# Reshaping a minibinder against a Leptospira thioesterase domain-containing protein

The target was a thioesterase domain-containing protein from an unclassified Leptospira, possibly just one domain of it: MEIWKPVKNLPYKMCFGCGGANEVGLKMEFESNGKQVRSFTHIPQHLAGWSNLAHGGVLATILDETMAWAAIYLERSYILTKKMSVEFLKPVFVGDKLETRGHIIQKISNKEVSVYAEIKNEQGTIVAKSDGIIALFTPESIRKFGFLEEDYLVDFERVVLNQ

The starting design was an 81-residue minibinder: GEIDFKLIAELLKDFGVKVYVDDDGNFRFDFNPEILNYSSEERQKLAEIMEKLIYQLAKAGLIDEDDKEDFLTLIRAVLAQ

Backbone model:
Amino acid sequence: MEIWKPVKNLPYKMCFGCGGANEVGLKMEFESNGKQVRSFTHIPQHLAGWSNLAHGGVLATILDETMAWAAIYLERSYILTKKMSVEFLKPVFVGDKLETRGHIIQKISNKEVSVYAEIKNEQGTIVAKSDGIIALFTPESIRKFGFLEEDYLVDFERVVLNQ
Amino acid sequence: GEIDFKLIAELLKDFGVKVYVDDDGNFRFDFNPEILNYSSEERQKLAEIMEKLIYQLAKAGLIDEDDKEDFLTLIRAVLAQ
């Protein structure tokens, strides 16, 4: 029996994918069972591409966020996406209910993971998928390159990395 | 040629970047928030200076390969667009 627990995030983030304070973003929320992360989303009307199709870049954002959160949650690390590849397999329309799952394929080193994500429709069909390489940083290593404010790092560690 | 670390530290200070060694002996970089207002050209120039410093520190054995890799990845992601 598989148990999925909510993955905590900071409420004031403006990320286009997962930011709760971003009024025009996707506001993705995640759950984890300890092996994978998942999110349930749908494409809002303002993020359409051709006609009533979801924009491919929005699907790529959903996949990237899911791969990122797999690395953040399962490796308890700060991350940067180094590369990703996306395959679009089936059309996705505005309003489709989507389940996206992500997991780590392989820990390449202490500094890198390969990650996979896939989007499924309500019928269980994979409509898009991705793989990527994500760089990992510890709380100690990220502070050696001081581009983020300490208050933010303390909040992120307390709420996200130490959950 | 050998790089004058004091000269590089002064150049980085003029760009709003402080370079120092912490109590544990680790090199650290602190950025002035105004760096977000630099032009793309200014950020690229800063990135080139910092990458050169990172390679020289690694060559001199003053940072290890883990720190070298981290610094280069972050410089490229944050400064070089």
């Amino acid at each position: 029996m598989e148990i999925w627990k909510p993955v905590k995030n900071l409420p004031y983030k403006m990320c286009f994918g997962c930011g709760g304070a971003n009024e025009v973003g996707l506001k993705m929320e995640f759950e984890s069972n300890g092996k994978q992360v998942r999110s349930f989303t749908h494409i809002p009307q303002h993020l359409a591409g051709w006609s009533n199709l979801a924009h491919g870049g929005v699907l790529a954002t959903i996949l990237d966020e899911t791969m990122a959160w797999a690395a953040i949650y399962l490796e308890r690390s700060y991350i940067l996406t180094k590369k990703m590849s996306v395959e679009f397999l089936k059309p996705v329309f505005v309003g489709d209910k989507l389940e996206t799952r992500g997991h780590i394929i392989q820990k390449i080193s202490n500094k890198e993971v390969s990650v996979y994500a896939e989007i499924k429709n309500e019928q269980g069909t994979i409509v898009a998928k991705s793989d990527g390489i994500i760089a990992l940083f510890t709380p100690e290593s990220i502070r050696k390159f001081g581009f983020l404010e300490e208050d933010y790092l303390v909040d992120f560690e307390r709420v996200v990395l130490n959950q | 040629g050998e790089i004058d670390f004091k000269l590089i530290a002064e150049l980085l200070k003029d760009f709003g970047v402080k370079v120092y060694v912490d109590d544990d002996g680790n090199f650290r970089f602190d950025f002035n928030p105004e760096i977000l207002n630099y032009s793309s050209e200014e950020r690229q120039k800063l990135a080139e200076i910092m990458e050169k410093l990172i390679y020289q520190l690694a060559k001199a054995g003053l940072i290890d390969e883990d720190d070298k890799e981290d610094f280069l990845t972050l410089i490229r992601a944050v400064l070089a667009q």

The site centred on a target helix running from Glu140 to Phe145 and the loop after it, Gly146 to Glu149. Nearby lay the target's strand residues Leu80, Lys82 and Phe137, and its loop residue Lys111. The binder approached with its second strand and fourth helix.

Every structure and change in binding described here was computed, not measured. Each design was compared with the baseline, the best design up to that point.

## 1. Thr73Trp

Thr73Trp produced far weaker predicted binding. In the binder's fourth helix, Thr73 had rested against the target's Phe137. With tryptophan the complex could not be modelled reliably, perhaps because there was too little room for so large a side chain.

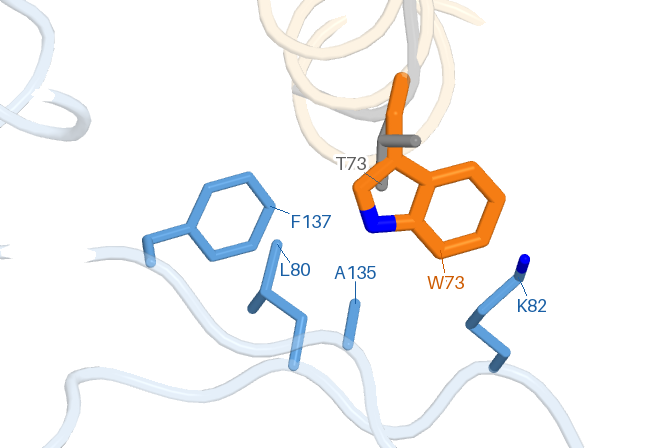
Thr73Trp near the target's Leu80, Lys82, Ala135 and Phe137, with the old side chain gray, the new one orange and target residues blue. Dashes in these pictures mark polar contacts in a single prediction; the discussion ignores those that don't recur across predictions.

## 2. Thr73Lys

Against the baseline, the Thr73Lys variant was predicted to be the weaker binder. No dependable arrangement emerged to replace threonine's contact with the target's Phe137. Lysine and tryptophan differ chemically but both reach further than threonine, suggesting that this spot suited a compact residue.

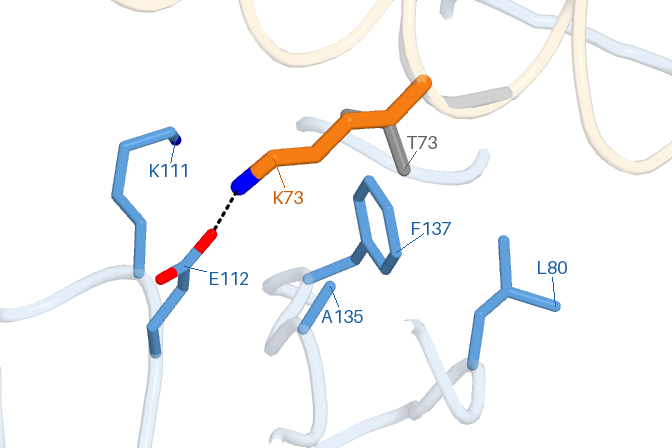
Thr73Lys near the target's Leu80, Lys111, Glu112 and Phe137.

## 3. Leu74Tyr

With Leu74Tyr, the binder's predicted affinity slipped. Leu74, in the fourth helix, had nestled among the target's Leu80, Phe137, Ile142, Phe145 and Phe147. The variant's placement was uncertain, but tyrosine's rigid ring and polar hydroxyl may have fitted this hydrophobic cluster poorly.

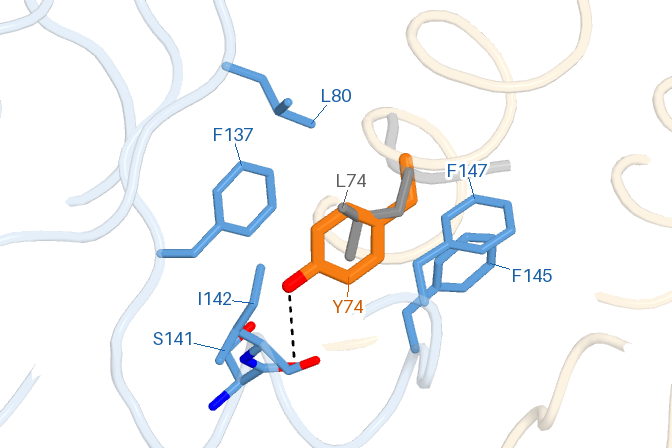
Leu74Tyr amid the target's Leu80, Phe137, Ile142, Phe145 and Phe147.

## 4. Phe29Tyr, Phe71Leu and Leu74Phe

Together, Phe29Tyr, Phe71Leu and Leu74Phe severely undermined the modelled interaction. The binder's Phe29 had formed backbone hydrogen bonds from the second strand to the target's Lys144 and Gly146. Phe71 had leaned on the target's Lys144 and Phe145, and Leu74 had filled the hydrophobic cluster. No trustworthy complex resulted, and no single replacement could be blamed.

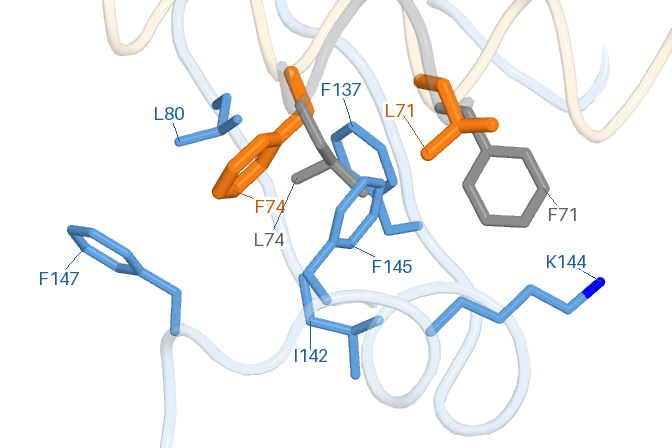
Leu74Phe and Phe71Leu beside the target's Phe137, Lys144, Phe145 and Phe147.

## 5. Leu74Ile

When the binder took on Leu74Ile, its predicted engagement with the target was impaired. Leucine's seat in the cluster gave way to an unresolved arrangement. Isoleucine is equally large and similarly hydrophobic but branches nearer the backbone, so shape probably mattered here.

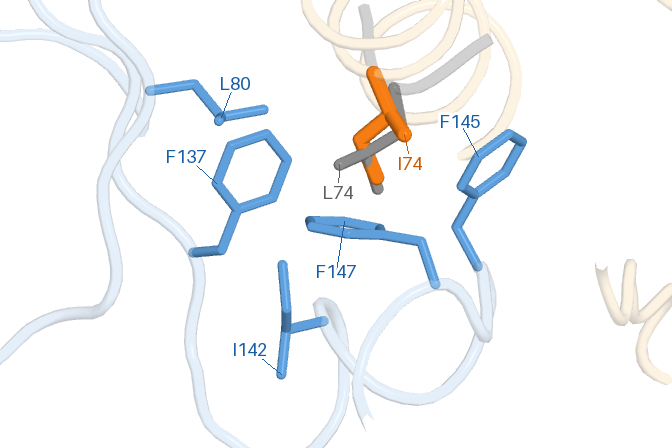
Leu74Ile among the target's Leu80, Phe137, Ile142, Phe145 and Phe147.

## 6. Ala77Leu

Ala77Leu yielded tighter predicted binding. Alanine, in the fourth helix, had only grazed the target's Leu80, whereas leucine lay against both Leu80 and Lys82. The longer side chain plausibly covered nonpolar surface that alanine could not reach. Elsewhere, the binder's Leu79 met the target's Phe145, while Leu74 lost touch with the target's Ile142. This design became the baseline.

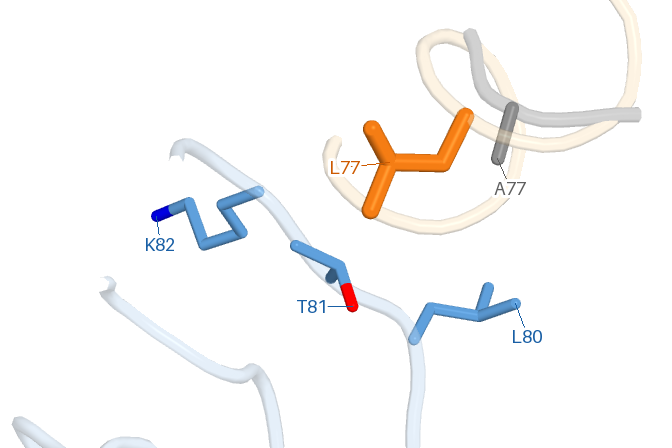
Ala77Leu beside the target's Leu80, Thr81 and Lys82.

## 7. Phe27Trp, Asp30Lys and Asp66Ser

Compared with the baseline, the variant with Phe27Trp, Asp30Lys and Asp66Ser was predicted to be the stronger binder. In the fourth helix, Asp66 had simply rested against the target's Lys111, while serine made hydrogen bonds to it, one through the backbone. In the second strand, position 27 only brushed the target's Lys144 before and after. Position 30 kept skimming the target's Gly146 and now also reached Leu148 and Glu149, whose negative charge should suit lysine better than aspartate.

The binder's Phe29 also gained contact with the target's Phe145, and Arg28 lost a hydrogen bond to the backbone of the target's Arg143. The three replacements were carried forward together, their separate contributions unknown.

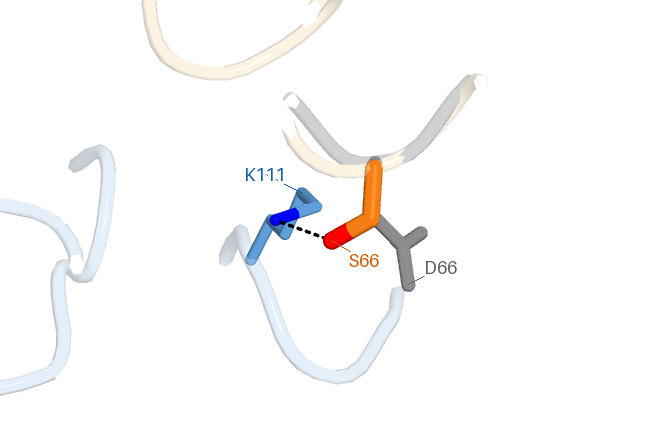
Asp66Ser beside the target's Lys111.

## 8. Ile35Val

With Ile35Val, computed affinity climbed. Neither residue, in the binder's second helix, touched the target consistently. The binder's Phe31 newly settled against the target's Gly146, so the smaller side chain may have acted indirectly, though the contacts left the cause unclear. Val35 joined the baseline.

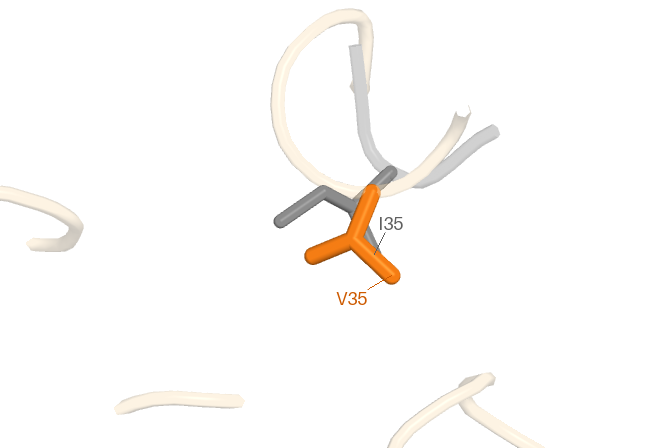
Ile35Val, with no target residue close enough to draw.

## 9. Lys6Glu

Lys6Glu left the predicted interaction essentially undisturbed. This first-helix position had no lasting target contact with either charge, which probably explained the indifference. The baseline kept lysine.

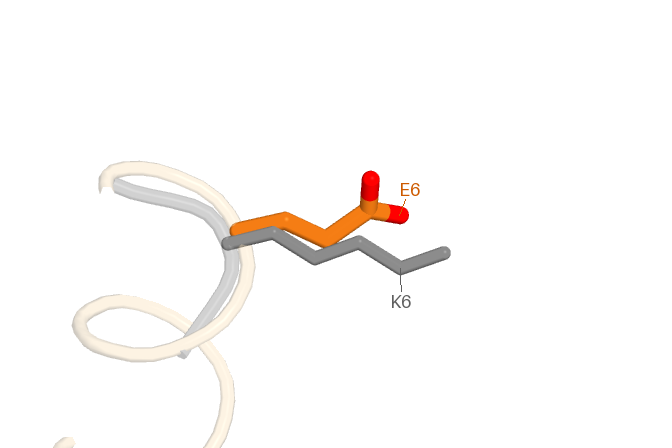
Lys6Glu, with no target residue within drawing range.

## 10. Phe31Glu, Ile75Asp and Leu77Phe

Once the binder carried Phe31Glu, Ile75Asp and Leu77Phe, its predicted engagement was badly impaired. Phe31, in the second strand, had covered the target's Phe145, Gly146 and Phe147 and shared a backbone hydrogen bond with Gly146. In the fourth helix, Ile75 had touched the target's Phe145, and Leu77 its Leu80 and Lys82. No reliable complex was found. Placing two acids against a hydrophobic surface was a likely cost, but the three effects could not be separated.

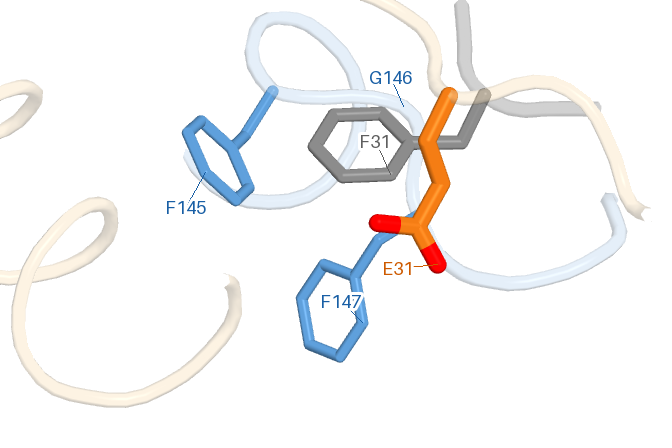
Phe31Glu, laid onto the earlier design's pose, beside the target's Phe145, Gly146 and Phe147.

## 11. Lys52Glu

Lys52Glu gave practically unaltered predicted binding. Neither side chain at this third-helix position made steady contact with the target, so the reversed charge presumably had little to act on. It was not adopted.

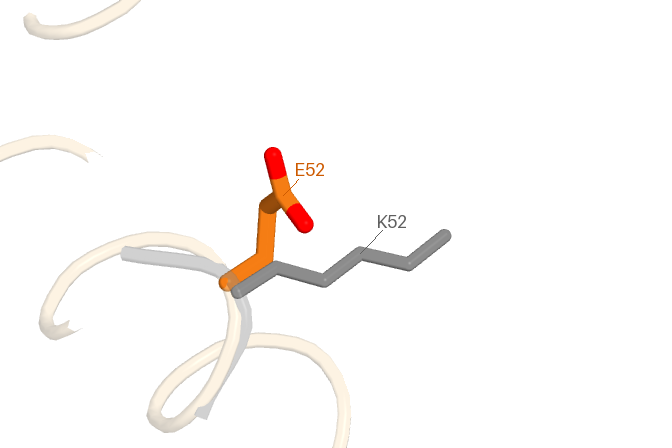
Lys52Glu, with no target residue near enough to show.

## 12. Phe71Lys

Relative to the baseline, the Phe71Lys variant was the weaker binder in the predictions. Phenylalanine had pressed against the target's Lys144 and Phe145, which lysine scarcely reached. The binder's Asp67 also lost its salt bridge to Lys144, although Asp70 gained a hydrogen bond to the target's Ser141. Giving up the ring's broad nonpolar face probably loosened this patch.

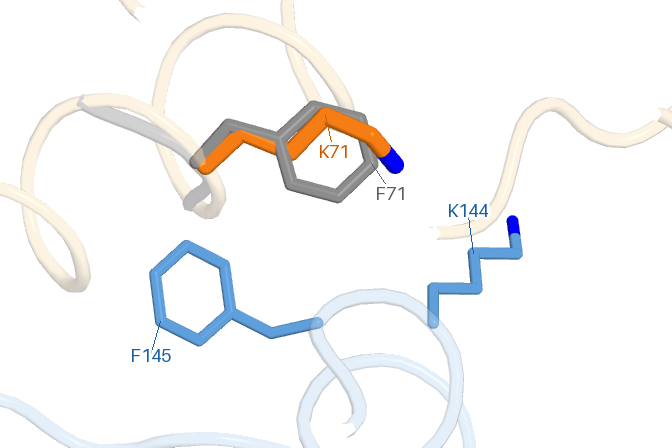
Phe71Lys next to the target's Lys144 and Phe145.

## 13. Phe29Gln

With Phe29Gln, predicted affinity fell steeply. Glutamine kept the backbone hydrogen bond to the target's Lys144 and the contact with Phe145, and added a hydrogen bond to Phe145's backbone. The binder's Asp70 gained one to the target's Ser141 as well. However, the binder's Met50 and Val78 both lost contact with Phe145. The extra hydrogen bonds apparently could not repay the disrupted hydrophobic enclosure around that ring.

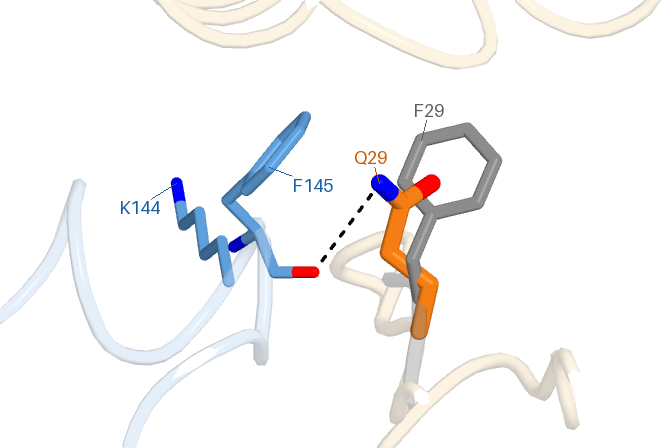
Phe29Gln next to the target's Lys144 and Phe145.

## 14. Ile75Val

Ile75Val left the modelled interaction about as strong as before. Valine touched the target's Phe145 as isoleucine had, suggesting that a slightly smaller hydrophobic residue sufficed. A salt bridge present in the baseline, from the binder's Lys30 to the target's Glu149, disappeared without evident cost. Ile75 was retained.

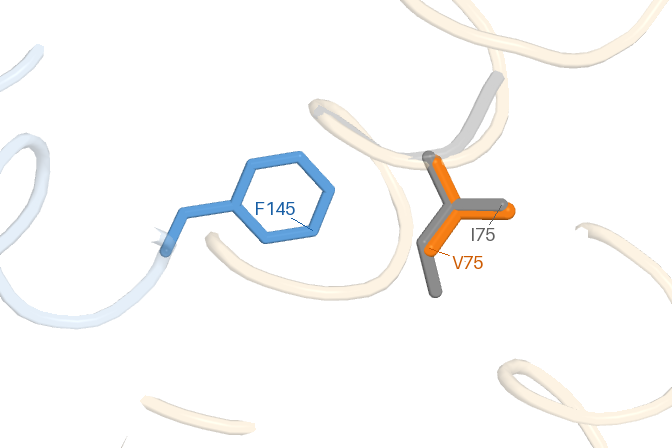
Ile75Val against the target's Phe145.

## 15. Leu74Ile

When the current baseline took on Leu74Ile, its predicted engagement was greatly impaired. Isoleucine kept leucine's contacts with the target's Phe137 and Phe145 and added Phe147, while the binder's Phe29 regained a backbone hydrogen bond to the target's Gly146. Yet the binder's Lys30 lost its salt bridge to Glu149, Phe31 drew away from Gly146, and Asp70 from Ser141. The different branching may have shifted the binder on the target, consistent with the shape preference seen earlier.

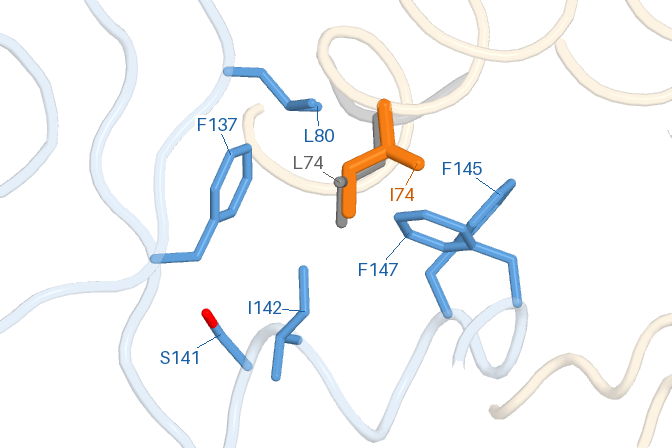
Leu74Ile surrounded by the target's Phe137, Ser141, Phe145 and Phe147.

## 16. Arg28Lys

Arg28Lys resulted in weaker predicted binding. From the second strand, arginine had formed a salt bridge with the target's Glu140 and rested on Lys144. Lysine kept only the latter contact, and the binder's Asp70 parted from the target's Ser141. Since the charge was unchanged, arginine's longer reach and broader charged tip probably mattered.

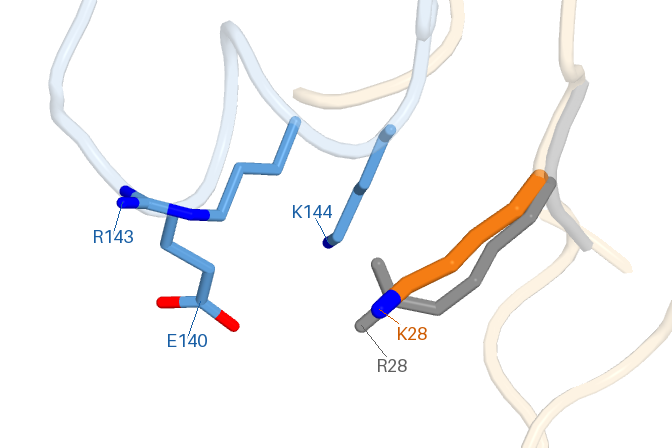
Arg28Lys near the target's Glu140, Arg143 and Lys144.

## 17. Leu36Phe

Beside the baseline, the Leu36Phe variant was predicted to be about an equally good binder. Leucine, in the second helix, had hardly met the target's Phe147, whereas phenylalanine lay against it. The binder's Phe31 meanwhile lost its packing against the target's Gly146, so gain and loss may have cancelled. Leu36 stayed.

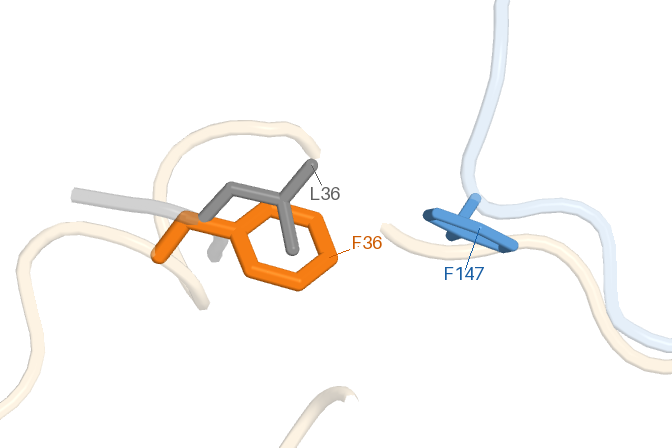
Leu36Phe beside the target's Phe147.

## 18. Asp70Ala

With Asp70Ala, computed affinity dropped sharply. From the fourth helix, aspartate had formed a salt bridge with the target's Lys111 and touched Ser141. Alanine, short and uncharged, only skimmed Lys111, Phe137 and Ser141. The lost charge pairing was the likeliest explanation.

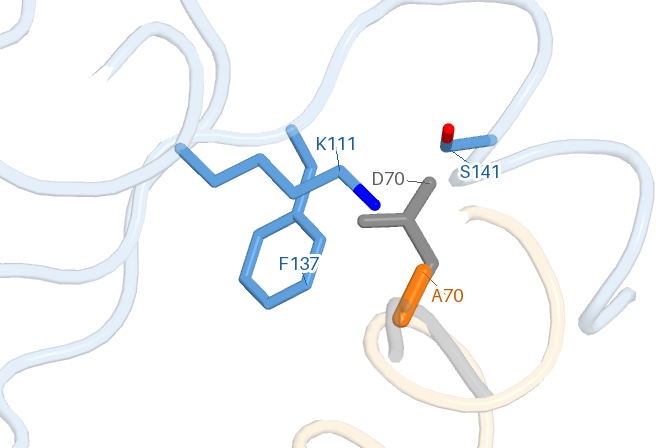
Asp70Ala near the target's Lys111, Phe137 and Ser141.

## The resulting binder

Design 8 was the best overall, carrying Phe27Trp, Asp30Lys, Ile35Val, Asp66Ser and Ala77Leu. It was predicted to bind far better than the start, with a confidently modelled interface.

Its sequence was: GEIDFKLIAELLKDFGVKVYVDDDGNWRFKFNPEVLNYSSEERQKLAEIMEKLIYQLAKAGLIDESDKEDFLTLIRLVLAQ

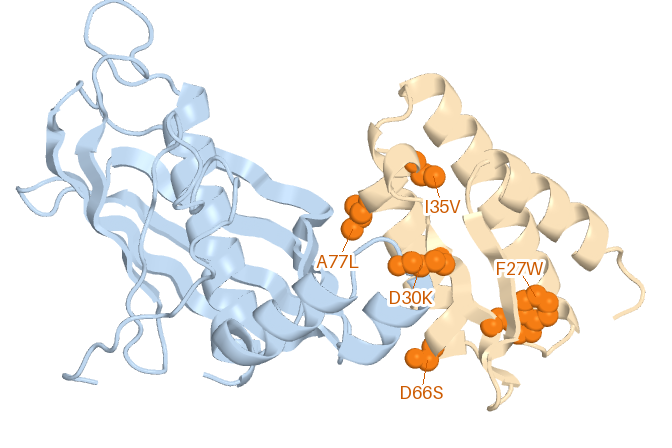
The whole final complex, with the target pale blue, the binder pale orange and the side chains that differ from the start as orange spheres.

## What this target wants from a binder

The predictions favored a hydrophobic enclosure around the target's Phe145, built from the binder's Phe29, Phe31, Met50, Phe71, Leu74, Ile75 and Val78. Backbone hydrogen bonds from binder positions 29 and 31 to the target's Lys144 and Gly146 ran alongside it. Position 74 did best with leucine, position 73 with compact threonine, and position 75 accepted isoleucine or valine. Leucine at 77 extended the contact to the target's Leu80 and Lys82.

Around this core, the predictions favored arginine at binder position 28 for the target's Glu140 and aspartate at 70 for its Lys111, with the binder's Asp67 pairing with Lys144. Trp27, Lys30 and Ser66 were supported only as a group, and Val35 for unclear reasons.

The predictions argued against long side chains at binder position 73, tyrosine or isoleucine at 74, polar or charged replacements for the rings at 29 and 71, and removing the acid at 70. Reversing charges away from the interface, at 6 or 52, brought no predicted benefit.